# A minibinder against an organic hydroperoxide resistance protein

The target is the organic hydroperoxide resistance protein of *Amycolatopsis camponoti*.

Target sequence: MEGGRLAHGRASGRARSADGTLQLDFRLPAELGGEGGGTTPEQLFAAGYAASFHATLSVLARETGADPAALTVTVTVAVGPDPAGAGSVLRTEIAVAWPGVGDVRRLVERAKTLCPYAKLG

Starting binder, 90 residues: GVEELEGMRVRLSVDQEDDTLRIRVEVTLLPVASLADMRSDGSLLRAMIAVSRAIWRALDDDDAVDVAAEIPPDWPVTTITFSAADDDDQ

Predicted complex (target, then binder):
Amino acid sequence: MEGGRLAHGRASGRARSADGTLQLDFRLPAELGGEGGGTTPEQLFAAGYAASFHATLSVLARETGADPAALTVTVTVAVGPDPAGAGSVLRTEIAVAWPGVGDVRRLVERAKTLCPYAKLG
Amino acid sequence: GVEELEGMRVRLSVDQEDDTLRIRVEVTLLPVASLADMRSDGSLLRAMIAVSRAIWRALDDDDAVDVAAEIPPDWPVTTITFSAADDDDQ
């Protein structure tokens, strides 16, 4: 593992795909006492989920005539203390914006029905 | 709805304004020694998996219409926006 200082046994590190197309430097965020300036697991989760969600919806665009170029998926992730207890809370917001499509909710619900993988999580 | 999954509580909400659908998922994690420790003990990974499962159920169930809290404006956030590549820019 390459990286900065260890904190409580957590080290910065590097992830790389076998074909070399992905190379990420993971670093503990400055907000958590780390060096900062790198990738975090929540960033990678947000990016992968946004891309996957967008791809699922884009299949529906070809069946409905909606323009996938107009579709954006924004994923926001935050971690913080639980105001009701001693634990932590992970908050995620997914915003699906599809101008001109009409009923975005119904289209997203239909995407779930058309893609069996979506039902498995 | 409120859901217990592997010792985690999940709250969901879905609303739509104009052409934007918003799905909010709140996962309460079991107590940990610090927020930094949660990355090394698997809690963050389990919470992100729980989010992934909850999103699709939020779209399908009547009890998915529960009030998940908005992200406080003073919390640090990670925000990623994905859009299709423009073929004409090739």

The binder's third strand pairs with target residues 88–96, and its fourth with target residues 73–77. Its second helix lies against target Phe45, Tyr49 and Phe53. Below, residues belong to the binder unless marked as the target's. All structures and changes in binding are computed, not measured.

## Asn37, Gln38, Leu77

With asparagine in place of Asp37, glutamine in place of Met38 and leucine in place of Val77, predicted binding comes out weaker than for the starting design. Asp37 only grazed the target, but the polar Gln38 gives up methionine's packing on target Val79, a plausible cost. Leu77 merely brushes target Thr76.

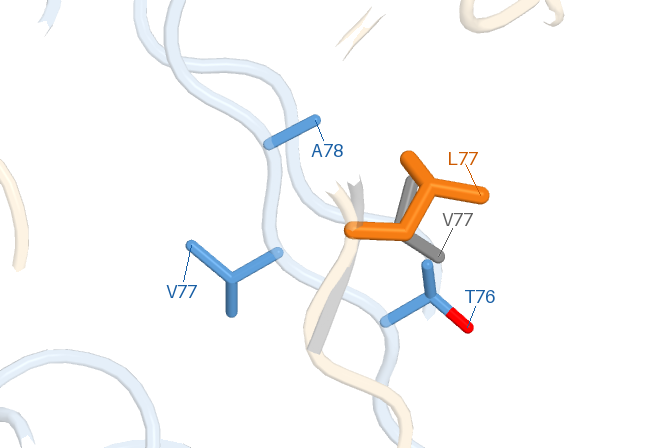
Leucine in place of Val77 near target Thr76, Val77 and Ala78, with the old side chain gray, the new orange and the target blue. The close-ups each come from a single predicted structure, whose polar contacts are dashed; the text goes by what most predictions agree on, which may be fewer bonds.

## Tyr23, His31, Tyr80

When tyrosine in place of Ile23, histidine in place of Pro31 and tyrosine in place of Ile80 are introduced, predicted binding is essentially unchanged. Both tyrosines preserve strand pairing and add packing, on target Val108 and Gln43 respectively, while His31 leaves target Ala86. The starting design remains the working design.

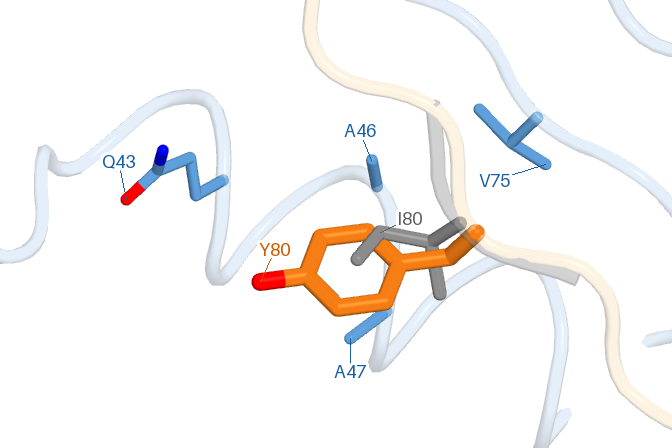
Tyrosine in place of Ile80, with target Gln43, Ala46, Ala47 and Val75.

## Phe22, Arg27, Ser81

Versus the working design, phenylalanine in place of Arg22, arginine in place of Val27 and serine in place of Thr81 are predicted to bind far worse. No reliable pose emerges, so the cause is uncertain. Phenylalanine cannot reproduce Arg22's salt bridge to target Glu93, and Arg27 puts charge into the strand pairing with target Leu90.

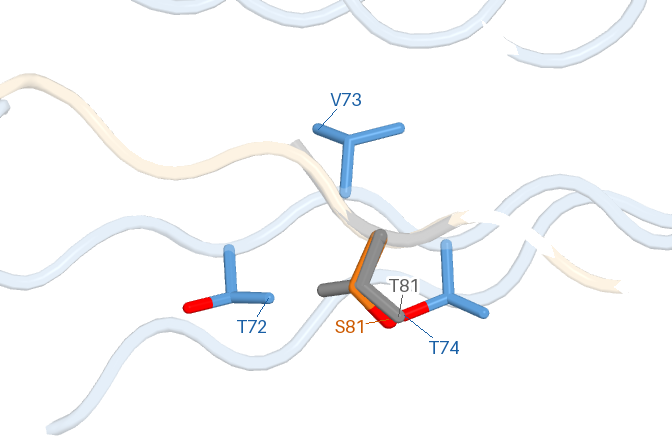
Serine in place of Thr81, with target Thr72, Val73 and Thr74.

## Asn19, Arg36, Asn74

Asparagine in place of Asp19, arginine in place of Ala36 and asparagine in place of Asp74 amount to a predicted gain. Arginine's long side chain reaches target Leu28 and Leu32, which may help. Asn19 keeps its backbone pairing with target Trp98, and position 74 still makes no lasting contact. This becomes the working design.

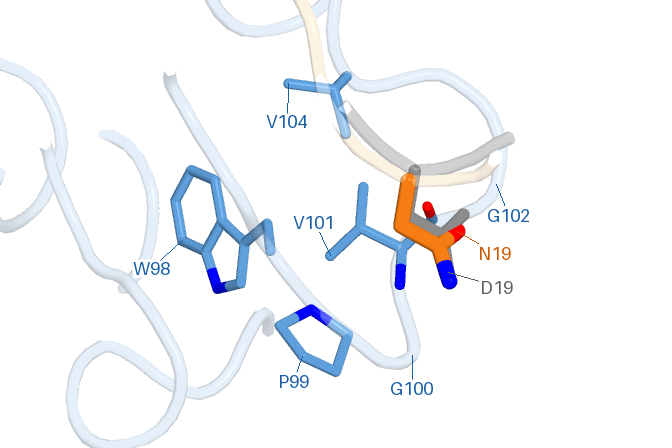
Asparagine in place of Asp19, with target Trp98, Pro99 and Gly100.

## Met16, Leu22, Val39

With methionine in place of Gln16, leucine in place of Arg22 and valine in place of Arg39, predicted binding comes out weaker. Each substitution removes a polar link: respectively, a hydrogen bond to target Arg105's backbone and salt bridges to target Glu93 and Glu42. Val39's new packing on target Leu28 apparently cannot compensate.

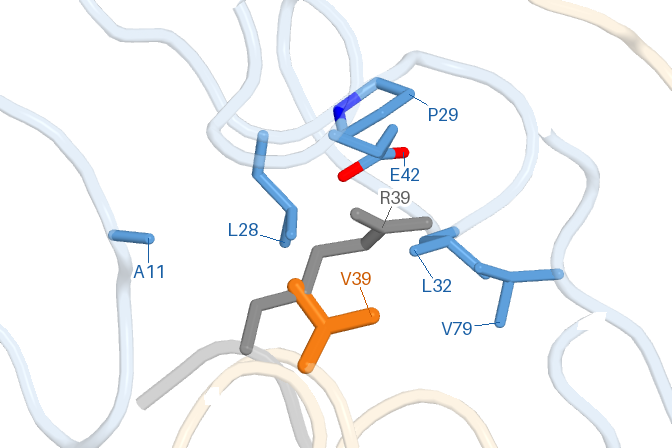
Valine in place of Arg39, with target Leu28, Leu32 and Glu42.

## Trp30, Pro35, Ile40

Introducing tryptophan in place of Leu30, proline in place of Leu35 and isoleucine in place of Ser40 leaves predicted binding essentially unchanged. Trp30 stays peripheral, Pro35 retains packing on target Leu32 and Gly80, and Ile40 reaches target Arg5. None is carried forward.

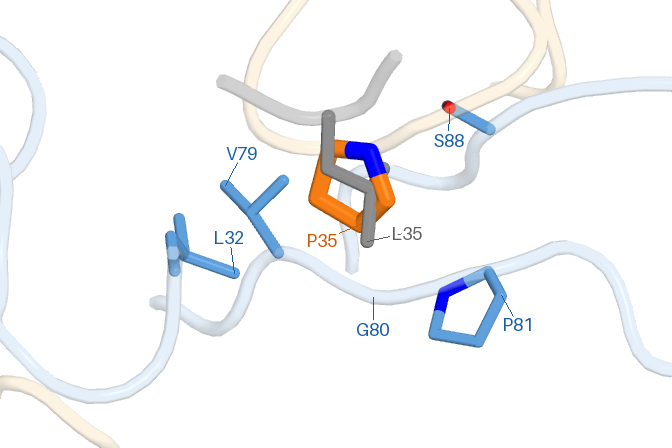
Proline in place of Leu35, with target Leu32, Val79, Gly80 and Pro81.

## Phe25, Met26, Gly84

Versus the working design, phenylalanine in place of Val25, methionine in place of Glu26 and glycine in place of Ala84 are predicted to bind worse. Phe25 adds packing on target Thr92, and Gly84 keeps its backbone bond. The likelier cost is Met26, which still touches target Arg91 but cannot form the salt bridge.

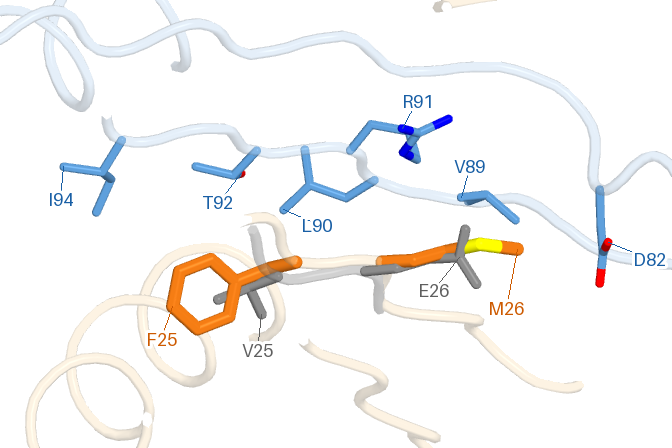
Phenylalanine in place of Val25 and methionine in place of Glu26, with target Val89, Arg91 and Thr92.

## Glu48, Phe56, Tyr74

Glutamate in place of Met48, phenylalanine in place of Trp56 and tyrosine in place of Asn74 make a large predicted loss. Phe56 still packs on target Phe53, and Tyr74 stays clear. Suspicion falls on Glu48, which loses target Pro41 and Glu42 and sets a charge against target Phe45.

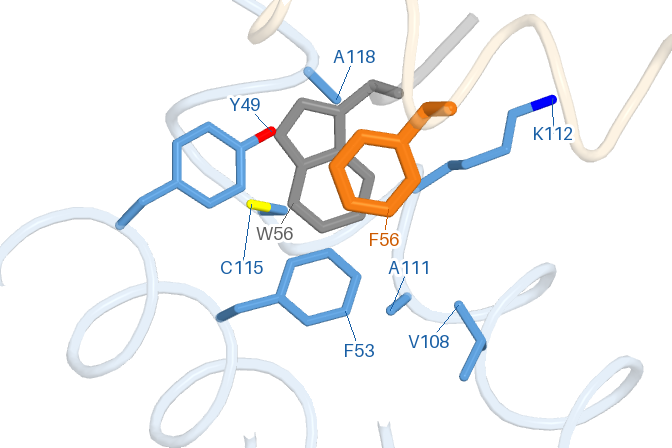
Phenylalanine in place of Trp56, with target Phe53, Lys112 and Ala118.

## Met21, Gln25, Phe48

With methionine in place of Leu21, glutamine in place of Val25 and phenylalanine in place of Met48, predicted binding comes out weaker. Met21 loses target Val104, but Gln25 gains a hydrogen bond to target Thr92 and Phe48 adds packing on target Leu90. The contacts do not clearly explain the decline.

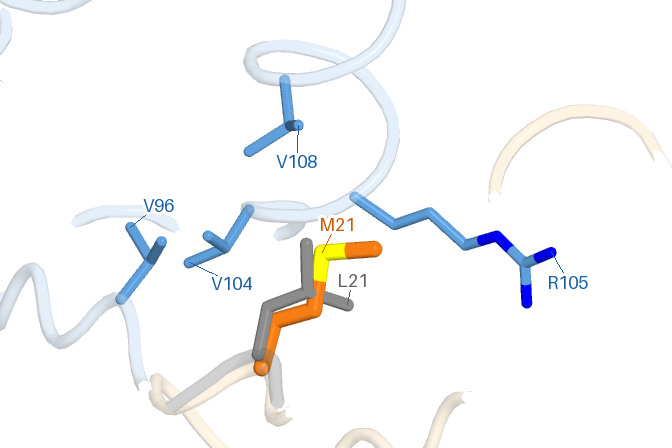
Methionine in place of Leu21, with target Val96, Val104, Arg105 and Val108.

## Arg48, Phe80, Asn82

When arginine in place of Met48, phenylalanine in place of Ile80 and asparagine in place of Phe82 are introduced, predicted binding is greatly weakened. Arg48 gains a salt bridge to target Glu42, yet again brings charge against target Phe45. Phe80 keeps isoleucine's contacts, while Asn82 offers a polar amide to target Ala50 and Ala51, probably a poor match.

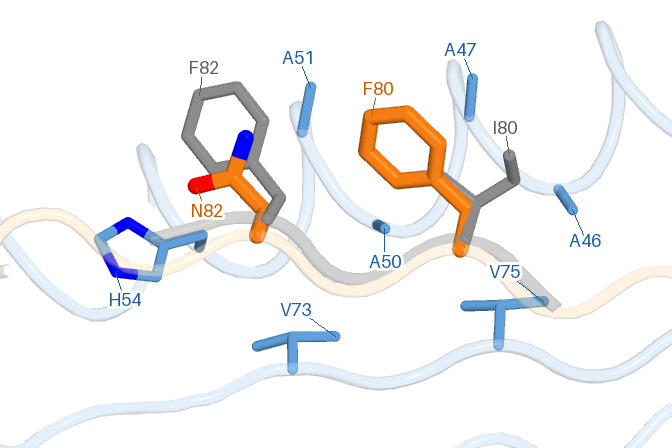
Phenylalanine in place of Ile80 and asparagine in place of Phe82, with target Ala46, Ala47, Ala50 and His54.

## Tyr36, Val44, Leu82

Versus the working design, tyrosine in place of Arg36, valine in place of Leu44 and leucine in place of Phe82 are predicted to bind worse. Tyr36 loses target Leu28 and Leu32, and the shorter Val44 misses target Pro41. Leu82 keeps phenylalanine's partners, though with less surface to offer.

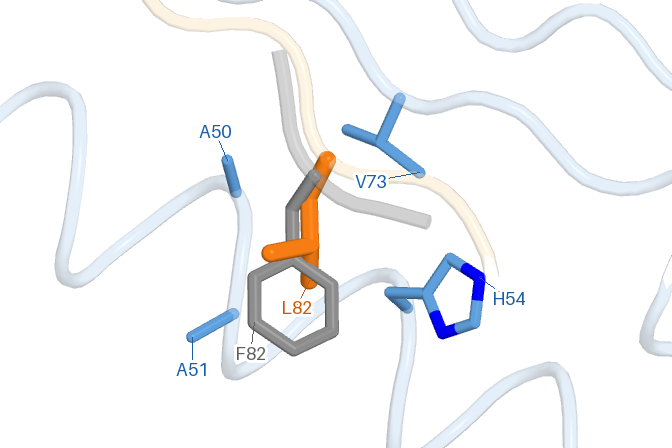
Leucine in place of Phe82, with target Ala50, Ala51 and His54.

## Glu38, Lys39, Leu47

Glutamate in place of Met38, lysine in place of Arg39 and leucine in place of Ala47 are a predicted loss. Leu47 still meets target Leu90, but Glu38 and Lys39 both lose contact. Positive charge alone does not preserve the bridge to target Glu42.

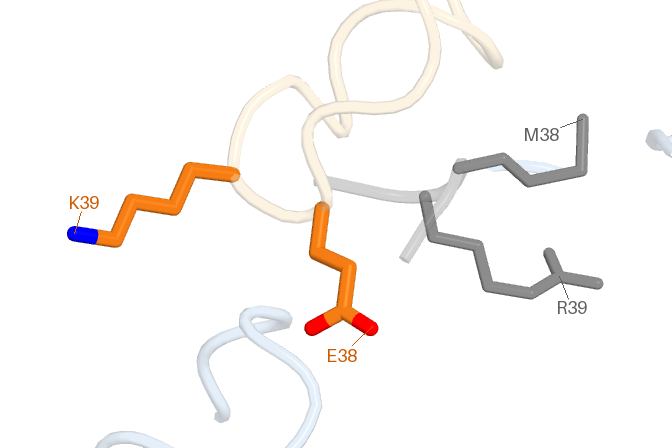
Glutamate in place of Met38 and lysine in place of Arg39, with the old binder overlaid on the new pose and no target residue near enough to draw.

## Met24, Arg26, Val82

With methionine in place of Arg24, arginine in place of Glu26 and valine in place of Phe82, predicted binding comes out weaker. Salt bridges to target Glu93 and Arg91 disappear, and Arg26's new one to target Asp82 seems insufficient. Val82 meets the same partners with a smaller side chain.

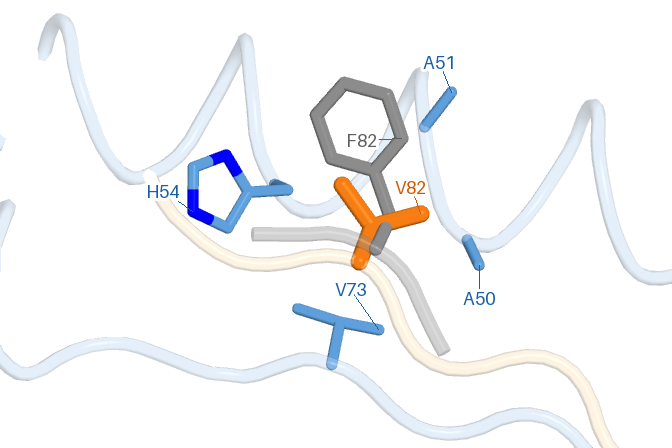
Valine in place of Phe82, with target Ala50, Ala51 and His54.

## Phe14, Glu29, Gly82

Introducing phenylalanine in place of Val14, glutamate in place of Leu29 and glycine in place of Phe82 weakens predicted binding. Phe14 packs on target Arg105, but Glu29 loses strand pairing with target Ser88. Gly82 keeps its backbone bond while leaving target Ala50, Ala51 and His54 uncovered.

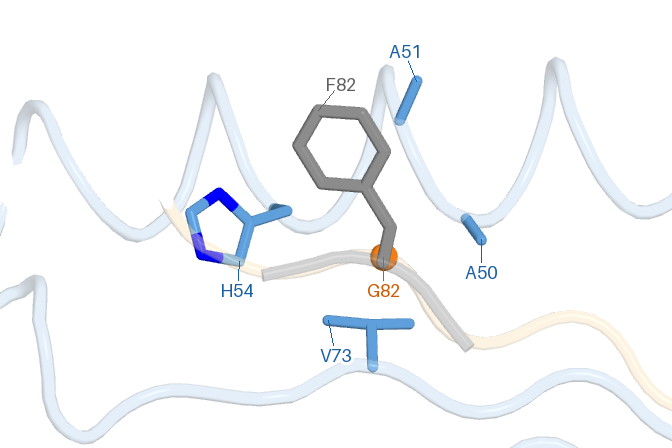
Glycine in place of Phe82, with target Ala50, Ala51 and His54.

## Met55, Ile56, Val75

Versus the working design, methionine in place of Ile55, isoleucine in place of Trp56 and valine in place of Trp75 are predicted to bind about equally well. Met55 preserves isoleucine's packing. Ile56 loses target Phe53 and Val75 retains only target Gly80, suggesting that neither tryptophan is essential. The working design stands.

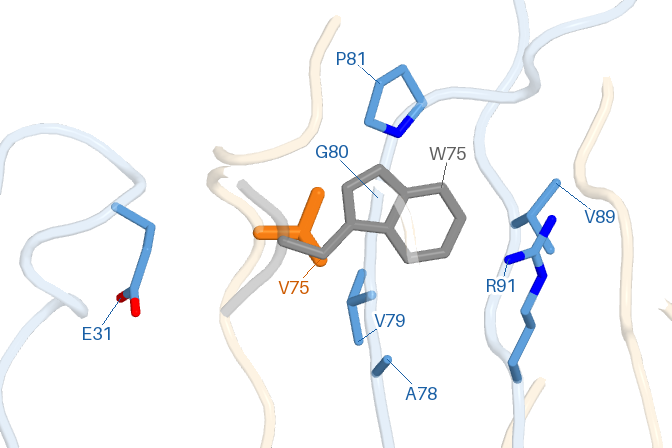
Valine in place of Trp75, with target Ala78, Gly80, Pro81 and Arg91.

## Phe59, Glu60, Phe70

Phenylalanine in place of Leu59, glutamate in place of Asp60 and phenylalanine in place of Glu70 are a predicted loss. Both rings add packing, on target Arg105 and Arg91 respectively. However, the longer Glu60 loses aspartate's salt bridge to target Lys112, which may outweigh them.

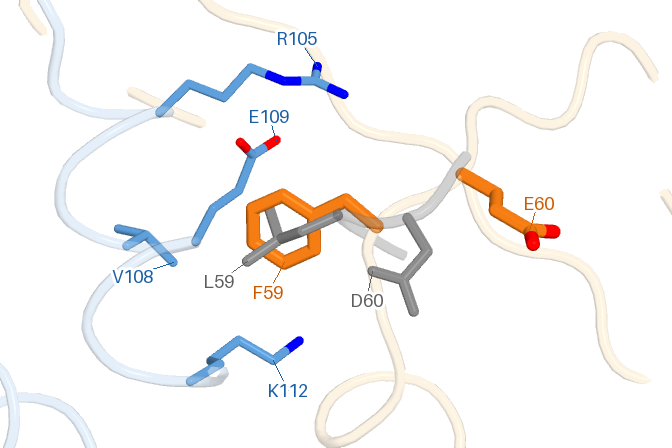
Phenylalanine in place of Leu59 and glutamate in place of Asp60, with target Arg105, Val108, Glu109 and Lys112.

## Tyr39, Leu76, Asp84

With tyrosine in place of Arg39, leucine in place of Pro76 and aspartate in place of Ala84, predicted binding comes out stronger. Tyr39 packs across target Leu28, Leu32, Thr40 and Pro41, and hydrogen-bonds to target Glu42, combining a nonpolar ring with a polar tip. Leu76 adds target Pro29, while Asp84 keeps its backbone bond to target His54. No substitution can be credited alone, and all enter the working design.

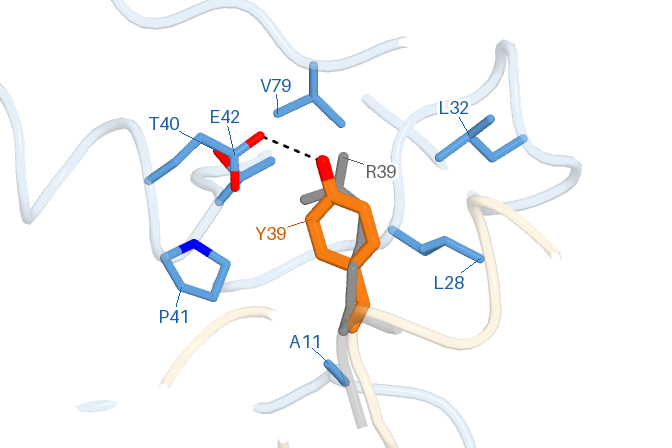
Tyrosine in place of Arg39, with target Leu28, Leu32, Pro41 and Glu42.

## Ser23, Trp27, Phe47

When serine in place of Ile23, tryptophan in place of Val27 and phenylalanine in place of Ala47 are introduced, predicted binding is weakened. Strand pairing survives, but Phe47 only grazes target Leu90, and the salt bridge from Arg22 to target Glu93 disappears. The bulky rings may fit poorly here.

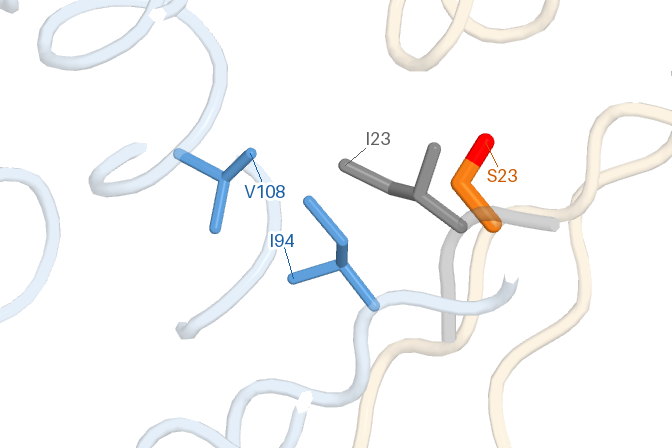
Serine in place of Ile23, with target Ile94 and Val108.

## Tyr19, Ile21, Leu80

Versus the working design, tyrosine in place of Asn19, isoleucine in place of Leu21 and leucine in place of Ile80 are predicted to bind about equally well. Tyr19 trades a hydrogen bond to target Val101 for packing, Ile21 adds packing on target Val96, and Leu80 keeps isoleucine's contacts. None is retained.

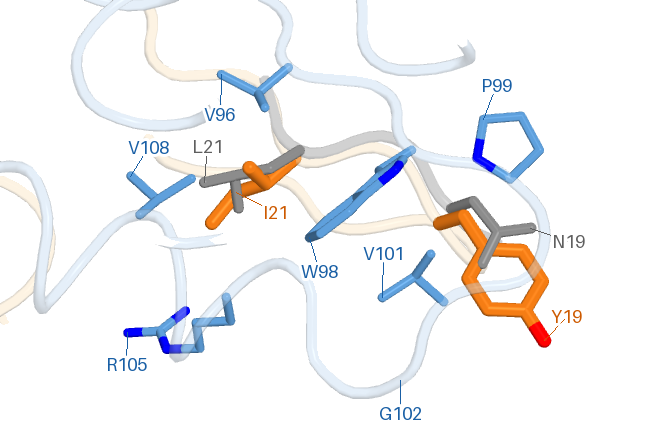
Tyrosine in place of Asn19 and isoleucine in place of Leu21, with target Val96, Trp98, Val101 and Val108.

## What the target wants from a binder

The best design carries Asn19, Arg36, Tyr39, Asn74, Leu76 and Asp84. It has a confidently modelled interface and is predicted to bind far better than the starting design.

Final sequence: GVEELEGMRVRLSVDQEDNTLRIRVEVTLLPVASLRDMYSDGSLLRAMIAVSRAIWRALDDDDAVDVAAEIPPNWLVTTITFSDADDDDQ

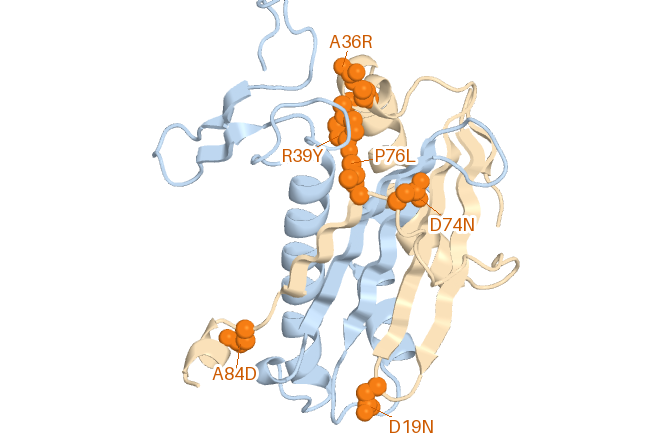
The final complex, with the target pale blue, the binder pale orange and substituted side chains as orange spheres.

Because substitutions came in groups, preferences at single positions are inferences. The predictions favor pairing with both target strand edges, supported by complementary charges: Arg22 and Arg24 for target Glu93, Glu26 for target Arg91, and Asp60 for target Lys112. They favor nonpolar cover from Met38 on target Val79, Met48 on target Phe45 and Phe82 on target Ala50 and Ala51. Around target Leu28 and Leu32, they favor the reach of Arg36, Tyr39 and Leu76, with Tyr39 also bonding to target Glu42.

Positions 19, 55, 56, 75 and 80 appear to accept some alternatives. The predictions argue against charge at position 48, polar residues at 38, smaller side chains at 82, and larger ones in place of Val25, Val27 or Ala47.